The starting design is an 89-residue helical minibinder that sits against two stretches of its target, methionine--tRNA ligase, of which the sequence here may be a single domain. All structures are predictions, and every verdict on binding is computed from them, not measured.

Target sequence: MATYEDFAALDIRVALVKEVERIPKSKKLYRLKVDLGGEERTVVAGLAERYGERELLGKKVVVLANLEPRTIMGVRSEGMLLAVEDGAVLTPERDVRAGARVR

Starting binder: SININKMSKQEQEDTASNVIAKIVKAIAKGKANEKFTLKLAKKVVKKYGPEMVKVILEFFEKTKDDIEDDVAPEVKKALKKMDKYAKAQ

Modelled complex:
Amino acid sequence: MATYEDFAALDIRVALVKEVERIPKSKKLYRLKVDLGGEERTVVAGLAERYGERELLGKKVVVLANLEPRTIMGVRSEGMLLAVEDGAVLTPERDVRAGARVR
Amino acid sequence: SININKMSKQEQEDTASNVIAKIVKAIAKGKANEKFTLKLAKKVVKKYGPEMVKVILEFFEKTKDDIEDDVAPEVKKALKKMDKYAKAQ
């Protein structure tokens, strides 16, 4: 069972998608550049079956920012974009700044 | 030469991912022939030792679902040729 302290240790933020690029020869992977409020990161996300590049560009999404980085198909991913199991992304219902922390 | 026993699991997997990405890129360009494959195998064995090729193969099997269906078998074929080279060293 998770504790509040377990949740509080996660750095979950709203991020603004600044750049979108399909990873060549991947089934569904995008390389995203996201703005976390004064800091940019590269995040790899498997969204191409559900989202086109243009509809992701400028979108506010939710990112777990303190996940251990991993290299995915040769791209260093520095966080995890949060989506539901069918691939739909999480987004804030109201307009909030990039970098706003989810608590 | 880098001893793989001194590499963390994440360093091994990052290295494997980068090697697999090079093979994928070569396949996409129509340049993943036997010469390319052997050259890559020699580089990997020289830098990391022959055991790294097995690590790369194992990582490929865990992660191949990220790769397009018509590309993944060609990556496997290249990796198996690299493994044959590594086992002969």

The binder's first helix runs along target residues Glu68 to Gly74. On that helix, Gln10 meets target Glu68 and Pro69, Glu13 forms a salt bridge with target Arg70, and Asp14 and Ser17 hydrogen-bond to the target backbone. Binder residues Asp66 to Asp69, at the end of the third helix and in the following loop, contact the target loop Lys25 to Lys27 and reach target Leu29 and Met73. Binder Val24, Ala28 and Val71 gather around target Lys25. Each trial makes one change to the best design so far, called the parent.

D69R: a worse binder, by prediction. In the parent, binder Asp69 forms a salt bridge with target Lys27. Arginine would bring two positive charges together, a likely reason for the loss, though the variant cannot be placed reliably on the target. Asp69 stays.

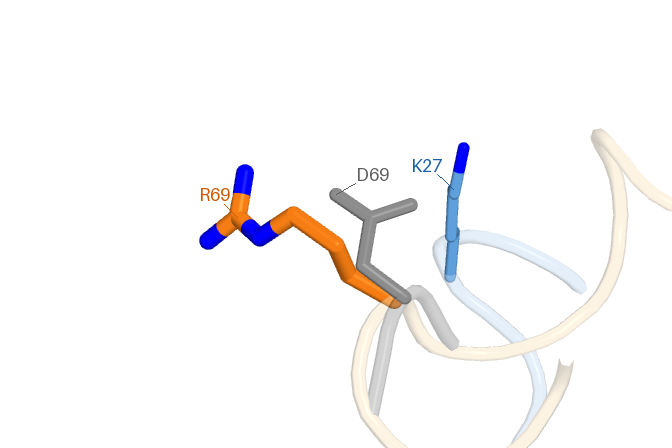
D69R beside target Lys27, with the old side chain in gray, the new one in orange and the target in blue. Here and below, any dashes link polar atoms that lie close in one sampled model; some don't hold up in repeat predictions, and the text doesn't count them.

For the binder carrying S17D, the predicted association with the target is favored over the parent's. Binder Ser17 touches target Thr71 and hydrogen-bonds to the backbone of Thr71, Met73 and Gly74. Aspartate keeps the last two bonds and lies against Thr71, Ile72 and Met73. A short carboxylate is a good acceptor for backbone NH groups, which may be why it suits this loop. The variant becomes the parent.

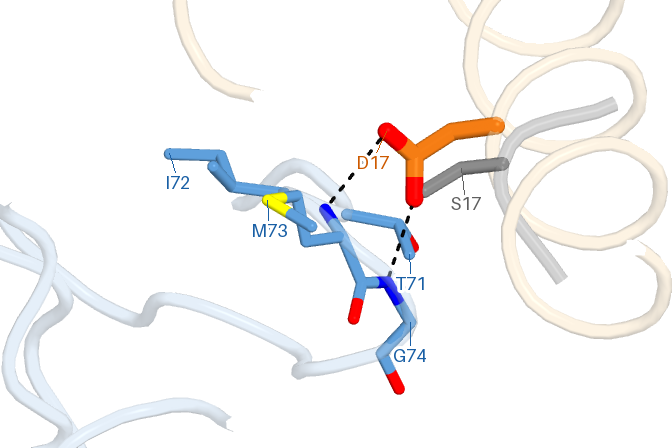
S17D with target Thr71, Ile72, Met73 and Gly74.

The E13Y variant's predicted affinity sinks below the parent's. Binder Glu13 only grazes target Arg70 in this parent, but tyrosine finds no lasting contact at all, and binder Asp66 loses its contact with target Met73. Even a loosely placed negative charge may be useful near an arginine, and Glu13 is kept.

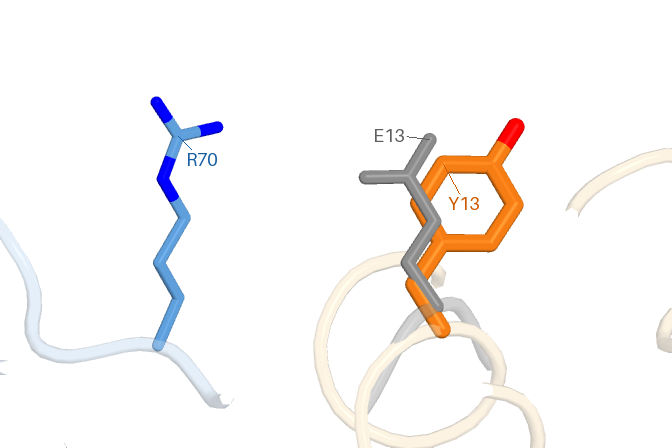
E13Y with target Arg70.

The A21N change seems to hurt predicted binding badly. Binder Ala21, on the first helix, just brushes target Met73 and Gly74, and with asparagine there is no dependable bound arrangement. Perhaps there is too little room for a larger, polar side chain. Alanine remains.

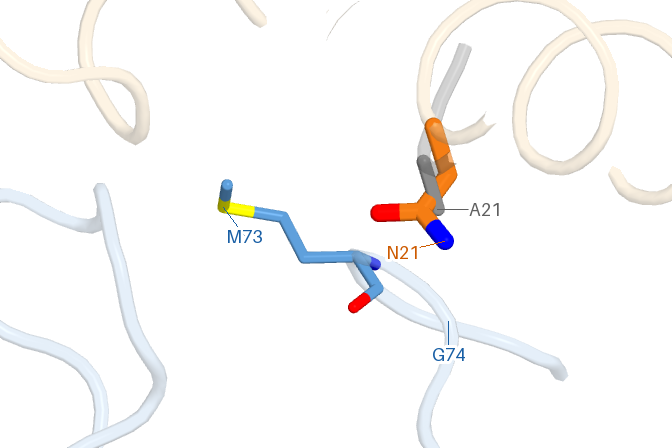
A21N with target Met73 and Gly74.

The next trial evaluates D17F, and this binder is predicted to bind far more weakly than the parent. Phenylalanine's side chain cannot make the hydrogen bonds that binder Asp17 makes to the backbone of target Met73 and Gly74, and its ring may crowd the loop. The variant's placement is uncertain, and it is dropped.

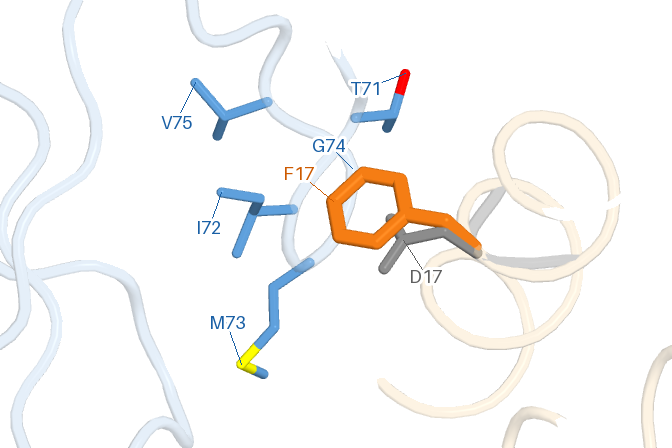
D17F laid onto the parent's pose, with target Thr71 to Val75.

D17L: a much worse predicted binder, again without a reliable placement. Leucine is closer to aspartate in size and also branches at the gamma carbon, but it is nonpolar. This suggests that binder position 17 needs its hydrogen bonds to the target backbone, and that filling the space is not enough. Asp17 stays.

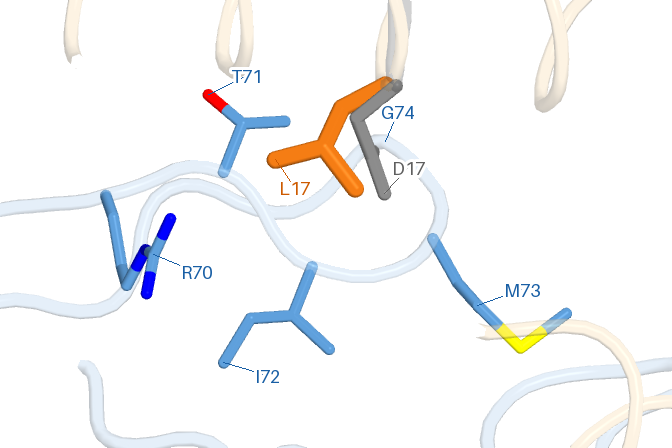
D17L laid onto the parent's pose, with target Arg70 to Gly74.

For the binder carrying E68K, the modelled association is strongly disfavored relative to the parent. Binder Glu68 rests against target Lys25 and Ser26 and shares a backbone hydrogen bond with Lys25. The variant gives no trustworthy contacts to inspect, but a lysine here would plausibly be repelled by target Lys25 and Lys27. Glutamate is retained.

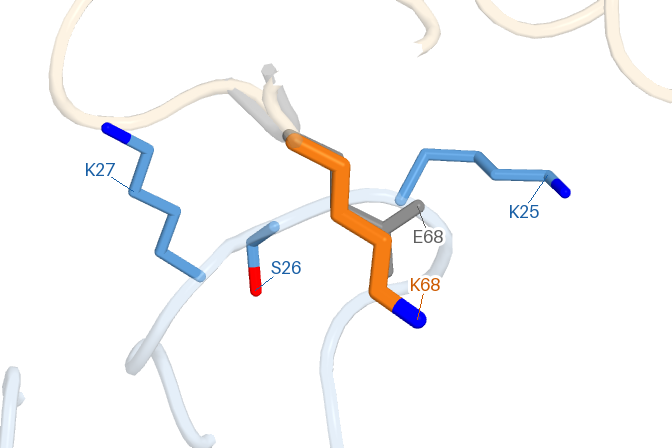
Binder E68K with target Lys25, Ser26 and Lys27.

The D66Q change seems to help, as computed. Like Asp66, binder Gln66 makes a backbone hydrogen bond with target Lys27 and touches target Met73. The contact with target Leu29 goes, while binder Ala21 now settles against Met73. A longer, neutral side chain may be a better neighbor for methionine than a carboxylate is, or the gain may come from the closer fit at Ala21. Gln66 joins Asp17 in the parent.

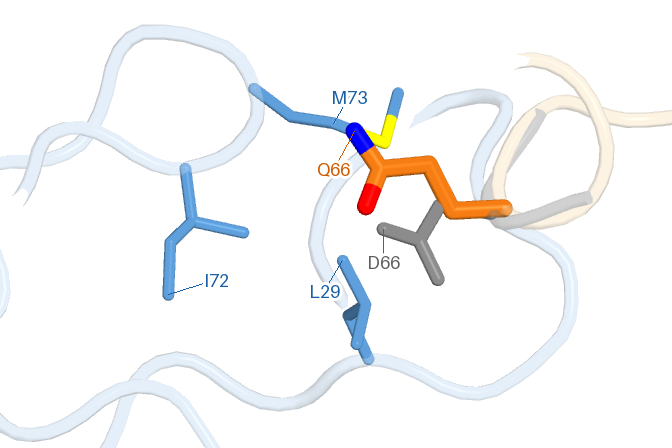
D66Q with target Leu29, Ile72 and Met73.

The Q10N variant's affinity is expected to rise above the parent's. Binder Gln10 lies against target Glu68 and Arg70 and hydrogen-bonds to the backbone of Pro69. Asparagine, one methylene shorter, instead hydrogen-bonds to both Glu68 and Arg70 while still touching Arg70. The shorter reach appears to position the amide better between these partners. Asn10 is carried forward.

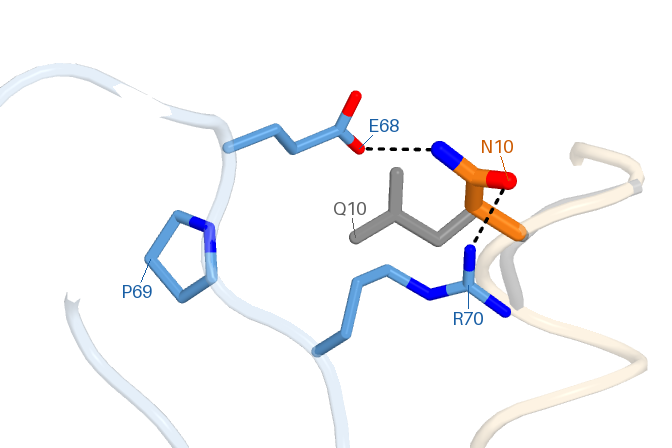
Q10N with target Glu68, Pro69 and Arg70.

With D14L, the binder is predicted to bind much more weakly than the parent. Binder Asp14 by now forms salt bridges with target Arg70 and Arg76, hydrogen-bonds to the backbone of Thr71, and lies against Arg70 and Thr71. Leucine can supply none of the polar interactions, which probably explains why no convincing complex emerges. Asp14 is kept.

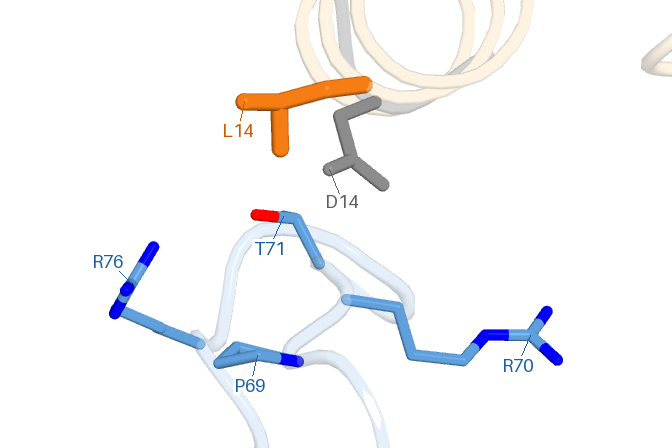
D14L with target Pro69, Arg70, Thr71 and Arg76.

A21H: a far worse binder in the prediction. Where binder Ala21 simply touches target Met73, histidine touches both Met73 and Gly74 and hydrogen-bonds to the Met73 backbone. However, binder Gln66 loses its own contact with Met73. Taken with A21N, this suggests that a larger residue disturbs the surrounding fit, even when it adds local contacts. The parent keeps alanine.

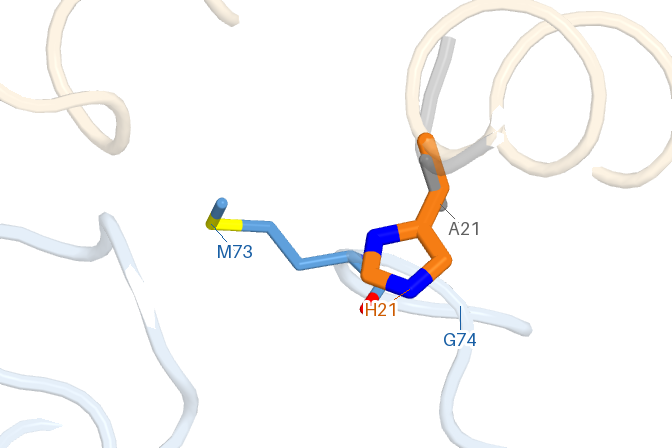
A21H with target Met73 and Gly74.

For the binder carrying N10K, the computed association is heavily disfavored relative to the parent. Lysine touches target Glu68 but lacks the hydrogen bonds that binder Asn10 makes to target Glu68 and Arg70, and it brings a positive charge close to target Arg76. Binder Asp14 also stops packing against Arg70. Lost bonds and repulsion probably both contribute, and Asn10 stays.

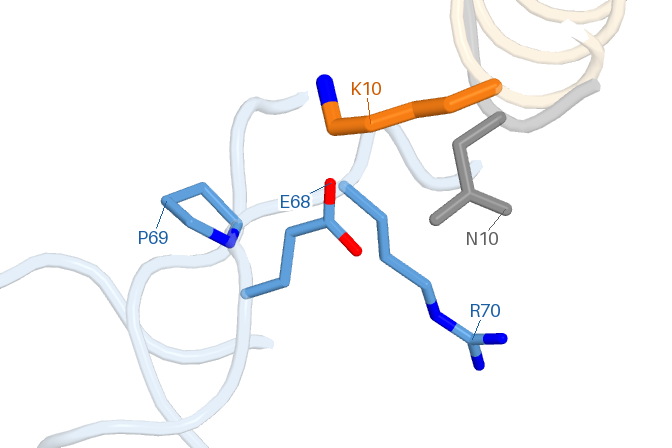
N10K with target Glu68, Pro69 and Arg70.

The D17E variant's predicted affinity falls far below the parent's. Glutamate preserves the charge of binder Asp17, yet the variant has no well-defined position on the target. The extra methylene may push the carboxylate out of line with the backbone of target Met73 and Gly74. Length evidently matters here as well as polarity, and aspartate remains.

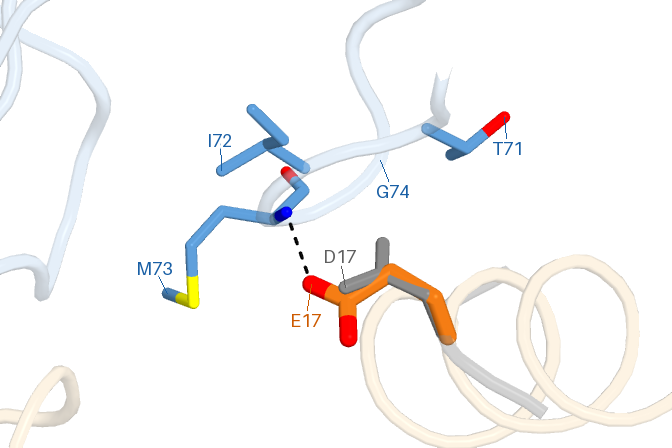
D17E with target Thr71, Ile72, Met73 and Gly74.

The E68H change seems to do serious harm to modelled binding. Binder His68 keeps the backbone bond and contact with target Lys25 but no longer touches Ser26. Binder Asp70 gains a salt bridge with Lys25, while binder Ile67 comes away from target Met73. As with E68K, removing a negative charge beside the lysine-rich loop may be part of the cost. The change is discarded.

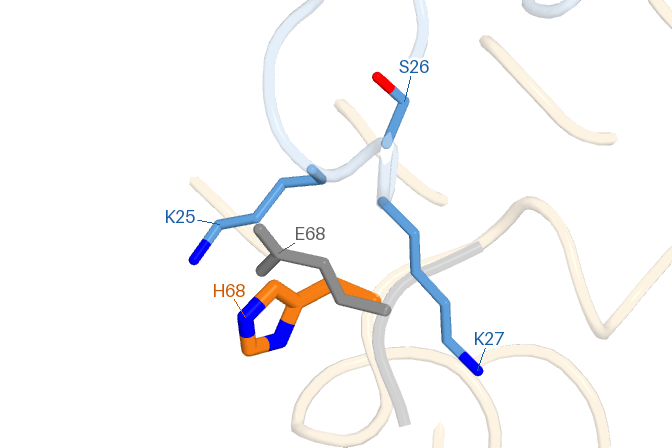
Binder E68H with target Lys25, Ser26 and Lys27.

The next trial evaluates I67F, and this binder is expected to bind far more weakly than the parent. Both isoleucine and phenylalanine lie against target Met73, but in the variant binder Asp65 loses its backbone hydrogen bond to target Lys27. The ring may distort the binder's loop, although the contacts alone hardly explain so large a drop. Ile67 stays.

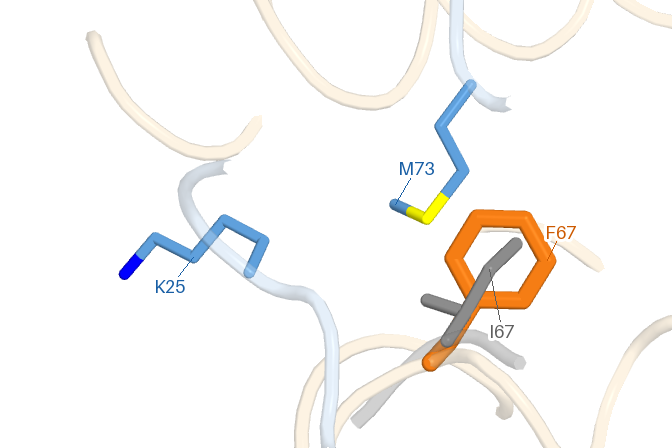
I67F with target Lys25 and Met73.

E13R: a worse binder, as modelled. Binder Glu13 forms a salt bridge with target Arg70 in this parent. Arginine still touches Arg70 but sets like charges side by side. Binder Asn10 also loses its hydrogen bond and contact with Arg70, and binder Asp14 loses its salt bridge to it. One charge reversal thus appears to unsettle a shared network, and Glu13 is retained.

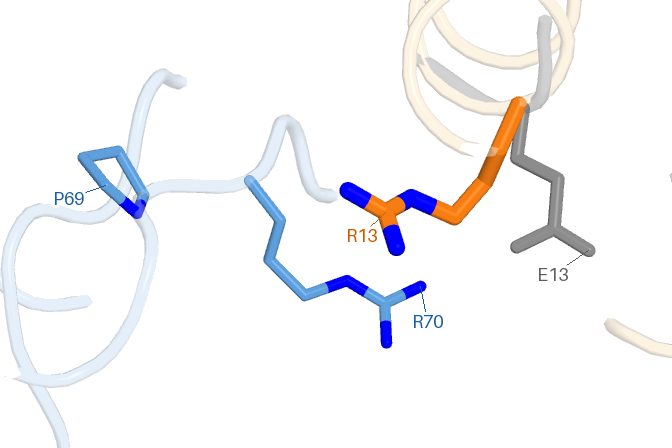
E13R with target Pro69 and Arg70.

The best design overall carries S17D, D66Q and Q10N. It is predicted to bind far better than the starting design, and its interface is modelled with confidence.

Final binder: SININKMSKNEQEDTADNVIAKIVKAIAKGKANEKFTLKLAKKVVKKYGPEMVKVILEFFEKTKDQIEDDVAPEVKKALKKMDKYAKAQ

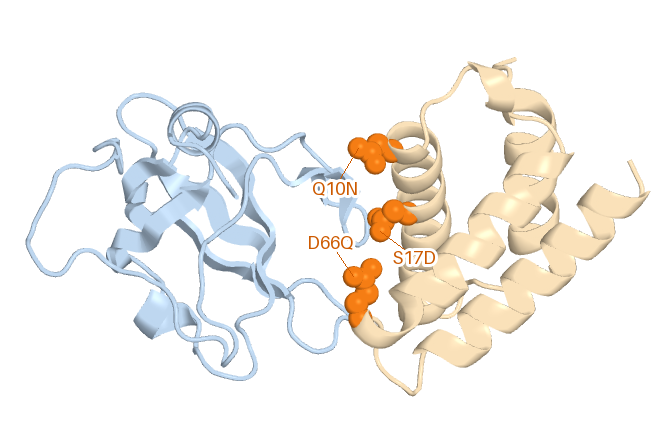
The final complex, with the target in pale blue, the binder in pale orange and the side chains changed by Q10N, S17D and D66Q as orange spheres.

Against this target, the predictions favor polar side chains of suitable length and charge along the binder's first helix. Asn10, Glu13 and Asp14 share target Arg70, and Asp14 also pairs with target Arg76. Binder position 17 does best with aspartate against the backbone of target Met73 and Gly74, and position 21 with a small alanine.

Around the binder's loop, the predictions favor neutral Gln66 and aliphatic Ile67 against target Met73, and acidic Glu68 and Asp69 beside target Lys25 and Lys27, with the backbone hydrogen bonds to those lysines intact. They argue against positive charge at binder positions 10, 13, 68 and 69, against hydrophobic or aromatic replacements for the interface acids, and against extra bulk at 17, 21 and 67, where at position 17 even one added methylene is costly.